The target was HNH endonuclease.

Target sequence: MIDIALKKLCRCGKVIDYNKRMCDECKNKYDKSKKESYKEYKKNRKDNREQKFYSSKEWIPVRDMVRRKYNNICLYSYYVNKEIKYCNVMHHIIELKENWDKRLDIDNLIPLSDKVHKIVHRAYDRSAKDKKEMQELLRELKRKYEKEFGTNLKS

Starting minibinder: SLLAQIFTIVANDDTLPQDAKDHLLKSAHEARLVKEEKDPKKREEKKAKLRKLADKLKEVAAELKKNKASPAVVQAAEDLVKVVAKLLQ

The two are predicted to dock like this:
Amino acid sequence: MIDIALKKLCRCGKVIDYNKRMCDECKNKYDKSKKESYKEYKKNRKDNREQKFYSSKEWIPVRDMVRRKYNNICLYSYYVNKEIKYCNVMHHIIELKENWDKRLDIDNLIPLSDKVHKIVHRAYDRSAKDKKEMQELLRELKRKYEKEFGTNLKS
Amino acid sequence: SLLAQIFTIVANDDTLPQDAKDHLLKSAHEARLVKEEKDPKKREEKKAKLRKLADKLKEVAAELKKNKASPAVVQAAEDLVKVVAKLLQ
């Protein structure tokens, strides 16, 4: 009795083997995007310390744990836009260049989509007042999510 | 809450077809918005949005059961169908 290979749907709707993350088409798009992101990162290596941090053994487990803690979704999209968007970036509310010591603080991390991440950075760049207000909003979104879903800050 | 537990079970399942996962998460989110809305007029507006999701939600739950998705996910999807039906009464 052969189970005809377990199947699932890719995000694009194509039928794939159950043990795969994505179809070949989506994988190709992912791989191209990953290569392009790496090239850009490499060209902007003025801050070597930050580059080493993002690939470090101390960052990756913390990033992944916080992402899982918040159910892999963009908190801003969830509350402000009232829509489900998956996390693409783990944002440091207080940026690395402002306070290196907070680089691993869970309270300083919030999952965002790429689109929202751009919105947040535009607010940070617009003025000190807009930056402070955005930072407070992001902290409030974390608190609201944790209260509603029972997420423990100490995990 | 039951809706938060359903959301978490679905969000953390890596084996679901993505379109099924998206619909389950959307439905749980919209159901929560209906449940928490105190203004009757706004609640009816949110119920209208939830009603548009309800038929496909039933289809998604049935397909997951038919295709023998994980028991936790199937139960979460079936619970969500019941919660949505009750909210729309």

Every structure and outcome here reflects how a prediction model saw the interface, and none was measured in a lab.

The first variant carried A11->L in the binder's first helix, where alanine rested against target N71. The mutation was predicted to destabilize the complex, so the starting design remained the template. No reliable pose emerged, but leucine may have been too bulky for so close an approach.

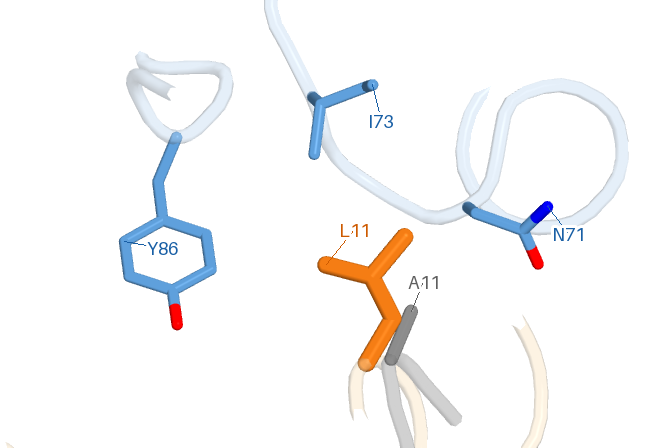
A11->L beside target N71, I73 and Y86, with the old side chain gray, the new one orange and target residues blue. Each close-up shows one of several predicted models, with close polar atoms joined by dashes; the text counts only contacts that most of the models share.

In the second helix, L33->Y replaced a leucine that lay against target K82. This was predicted to stabilize the complex, and the variant became the template. Tyrosine kept the K82 contact, and both it and binder H29 gained hydrogen bonds to the backbone of target Y78, although binder R32 stopped packing there. The long aromatic side chain probably offered the lysine a broad surface while reaching farther than leucine.

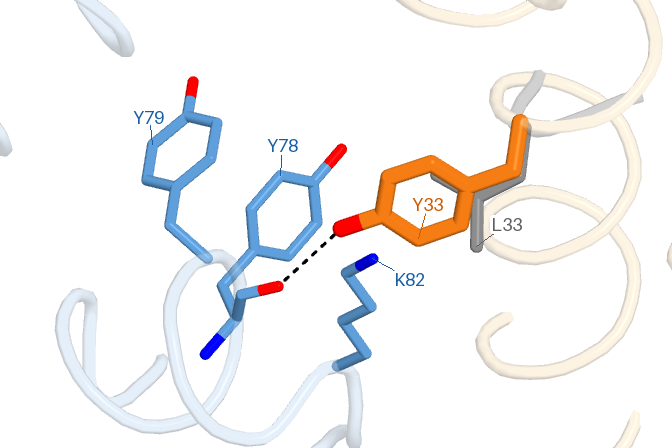
L33->Y with target Y78, Y79 and K82.

F7->K changed a first-helix phenylalanine nestled among target N71, I73, Y78, I84 and F149. Strong destabilization of the complex was predicted. The binder could not be placed with confidence, plausibly because a charged amine is costly to bury among mostly hydrophobic neighbours.

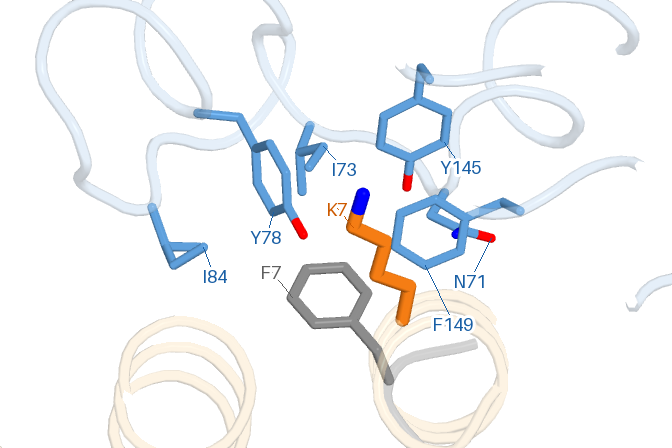
F7->K among target N71, I73, Y78, I84 and F149.

With Y33->H, histidine replaced the tyrosine that touched target K82 and bonded to the Y78 backbone. The variant was predicted to destabilize the complex greatly and gave no dependable pose. A smaller, more polar ring probably could not match tyrosine's reach or packing surface.

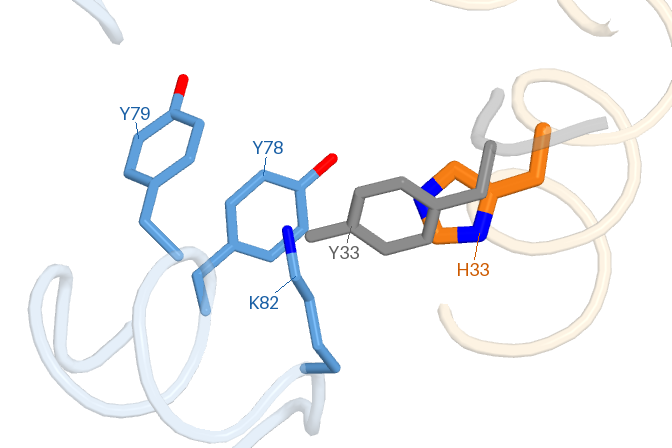
Y33->H near target Y78, Y79 and K82.

F7->L put leucine where phenylalanine met the target's cluster around I73, Y78, I84 and F149. It was predicted to destabilize the complex severely, leaving the binder's placement uncertain. Since leucine is also hydrophobic, the site seemed to need the size and flat shape of the ring as well.

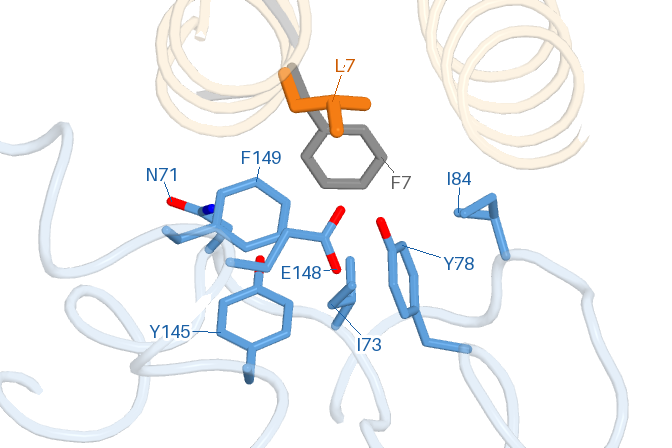
F7->L among target I73, Y78, I84 and F149.

The next variant paired K21->M with L25->I in the second helix. The lysine only grazed target Y86, while the leucine sat against target I84 and Y86. Together the mutations were predicted to destabilize the complex sharply, and no trustworthy pose resulted. Isoleucine branches near the backbone and may have fitted poorly, but its effect could not be separated from methionine's.

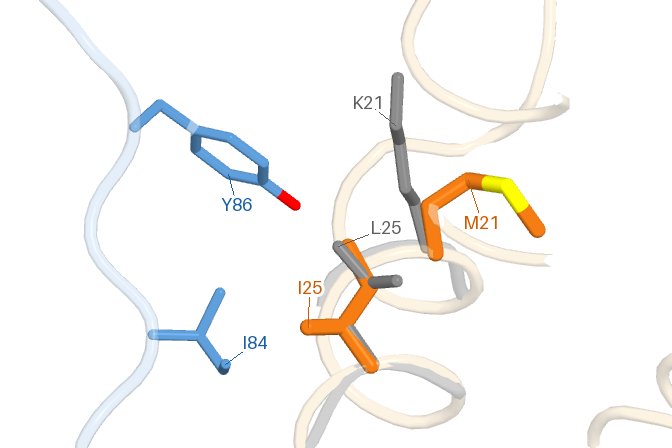
L25->I and K21->M beside target I84 and Y86.

S1->Y and A11->E altered a loop serine, whose backbone hydrogen-bonded to target N152, and the alanine against target N71. The prediction was a much less stable complex, with no settled binding geometry. Crowding at binder position 11 would agree with the leucine result, with a charge to accommodate besides, though the new tyrosine may also have mattered.

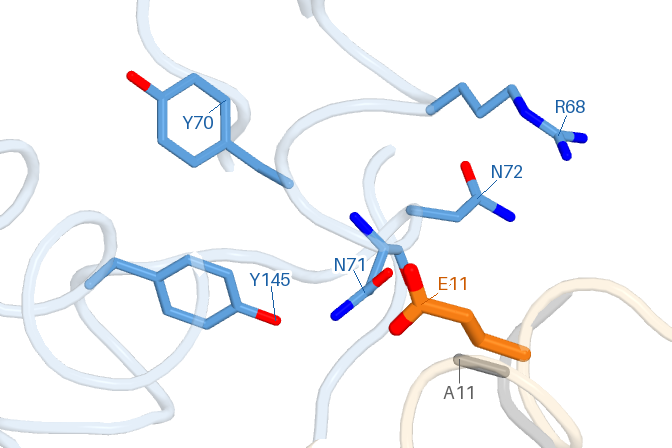
A11->E near target R68, Y70, N71 and N72.

Q18->M and H29->S both fell in the second helix. The glutamine hydrogen-bonded to target Y86; the histidine bonded to the target's Y78 backbone and touched Y78, K82, E83 and I84. This pair was predicted to destabilize the complex heavily. The new contacts could not be read reliably, but serine was perhaps too short to span the gap histidine had filled.

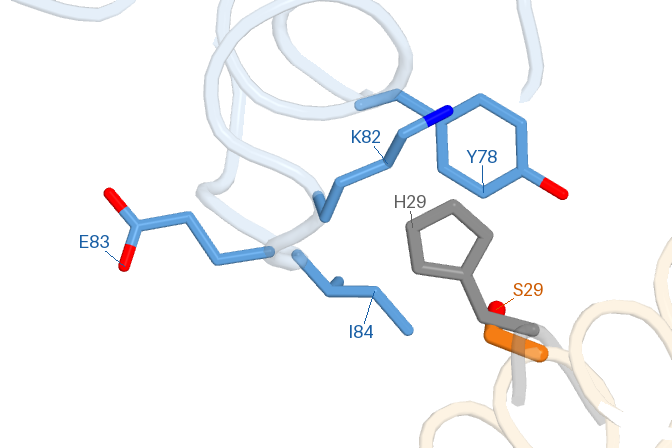
H29->S with target Y78, K82, E83 and I84.

Another variant combined T8->S with L25->F. The first-helix threonine both touched and hydrogen-bonded to target N71, and the leucine met target I84 and Y86. A large destabilization was predicted, with no convincing pose. Losing threonine's methyl group may have loosened the packing, the phenyl ring may have crowded the target, or both.

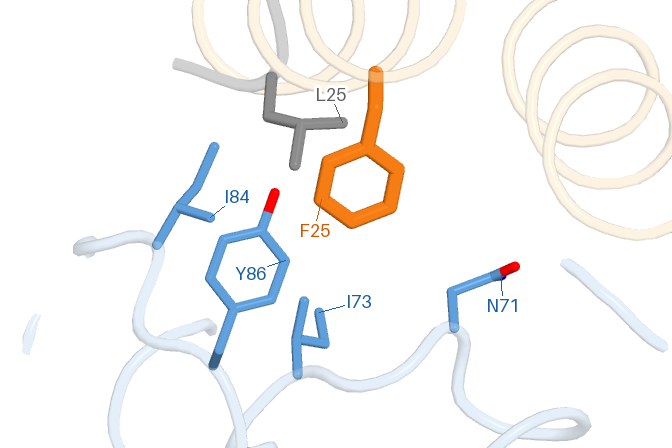
L25->F beside target N71, I73, I84 and Y86.

N12->Q lengthened a first-helix side chain that hydrogen-bonded to target N71. The mutation was predicted to stabilize the complex and joined Y33 in the template. Glutamine kept the N71 bond, leaned on target R68 and bonded to its backbone, while binder A4 picked up contact with target E148. The extra methylene probably let the same amide group reach a further partner.

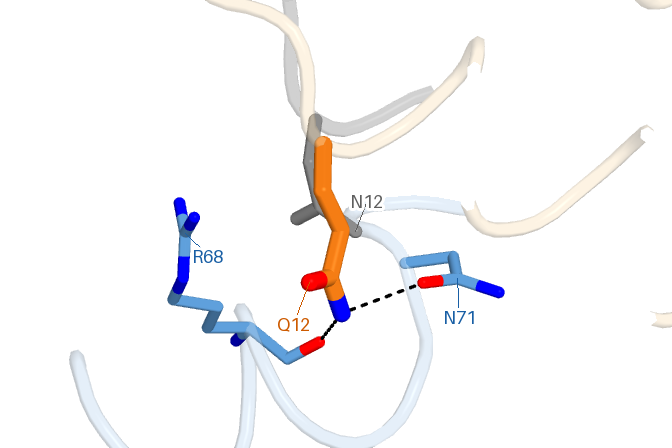
N12->Q with target R68 and N71.

H23->Q and Y33->M changed a second-helix histidine with no lasting target contact and the tyrosine that engaged target K82 and Y78. They were predicted to destabilize the complex markedly. Neither new residue held a steady contact. Binder H29 lost its bond to the target's Y78 backbone and its contact with E83, binder A4 left target E148, and binder E36 came near that like-charged glutamate. Loss of the tyrosine was the likelier cause, as it may have helped seat the neighbouring stretch of helix.

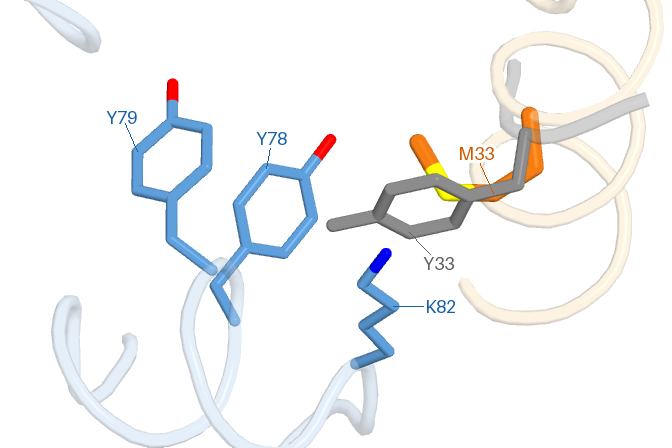
Y33->M near target Y78, Y79 and K82.

L25->Y and K26->E replaced second-helix neighbours, a leucine resting on target Y86 and a lysine that just brushed target I84. The complex was predicted to be greatly destabilized, and the pose was unresolved. As with phenylalanine, a ring at binder position 25 may have been too large, although the charge reversal could also have contributed.

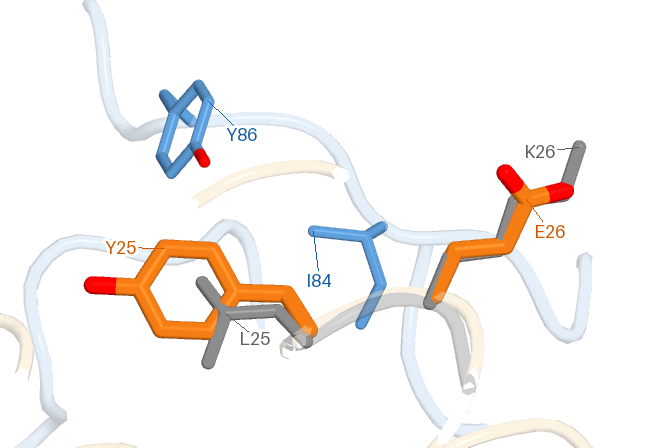
L25->Y and K26->E beside target I84 and Y86.

Q18->M returned, now with S27->T in the same helix. The glutamine hydrogen-bonded to target Y86, whereas the serine had no persistent partner on the target. Predicted to stabilize the complex, both mutations entered the template. Methionine lay against Y86, and threonine stayed out of steady contact. Binder Q12 added a hydrogen bond to target R68 and binder K26 settled onto target I84, while binder A4 lost touch with target E148. Methionine often packs well on aromatic rings, which may explain the gain, though neither mutation was tested alone. The result also pointed to H29->S as the problem in the earlier pairing.

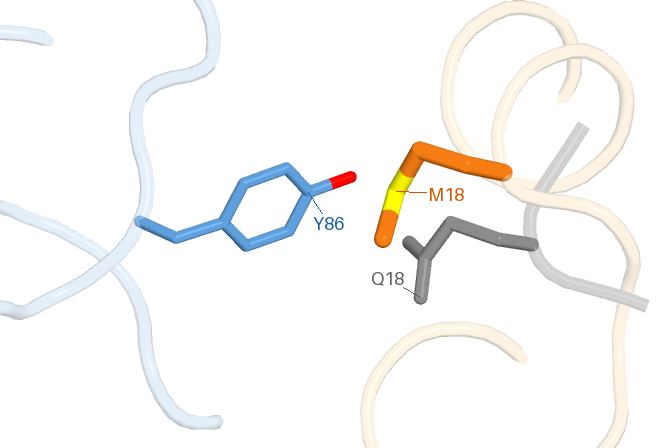
Q18->M beside target Y86.

Q5->R and H29->Q changed a first-helix glutamine without a regular target contact and the histidine that bonded to the target's Y78 backbone amid K82, E83 and I84. This variant was predicted to stabilize the complex greatly and became the template. Arginine found no steady partner, while Q29 kept the backbone bond and packed against just Y78 and I84. Binder K26 gained a hydrogen bond to the target's K82 backbone, but binder Q12 lost its added bond to R68, and binder Y33 its bond to Y78. Flexible glutamine may have let the helix settle better while retaining the reach serine lacked. Still, the contacts did not explain so large a gain, and arginine may have shared in it.

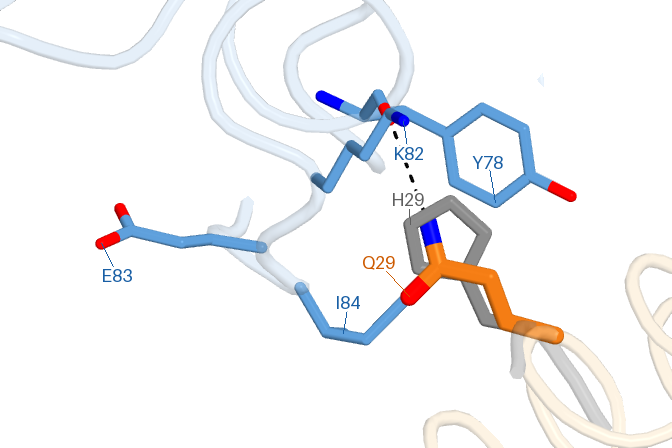
H29->Q with target Y78, K82, E83 and I84.

A4->Y enlarged a first-helix alanine that touched target F149. The mutation was predicted to destabilize the complex strongly and was not kept. No credible pose was found, possibly because the helix lay too close to the target to admit a ring.

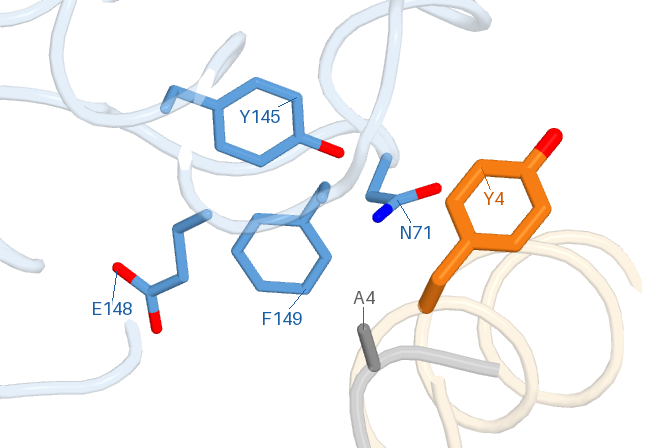
A4->Y near target N71, Y145, E148 and F149.

The best design carried Q5->R, N12->Q, Q18->M, S27->T, H29->Q and L33->Y. Its interface was modelled with confidence, and its complex was predicted to be far more stable than the starting one.

Final sequence: SLLARIFTIVAQDDTLPMDAKDHLLKTAQEARYVKEEKDPKKREEKKAKLRKLADKLKEVAAELKKNKASPAVVQAAEDLVKVVAKLLQ

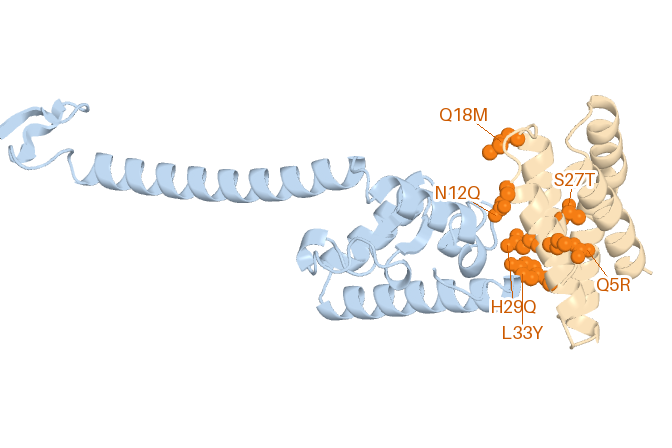
The whole final complex, with the target pale blue, the binder pale orange and side chains that differ from the start as orange spheres.

On the binder's first helix, the predictions favored an aromatic F7 against target I73, Y78, I84 and F149, flanked by small alanines at 4 and 11. Polar T8 and Q12 bonded to target N71, with the glutamine long enough to reach the R68 backbone.

On the second helix, they favored hydrophobic M18 and L25 against target Y86, long polar K26 and Q29 reaching the target's K82 and Y78 backbones, and tyrosine at 33 against K82. Binder D22 hydrogen-bonded to target Y86 and binder R32 formed a salt bridge with target E148, though neither was varied.

In the binder, the predictions argued against bulk at 4 or 11, lysine or leucine at 7, and smaller replacements for Y33. Less certainly, because these came in paired mutations, they also disfavored serine at 29 and isoleucine or aromatic rings at 25.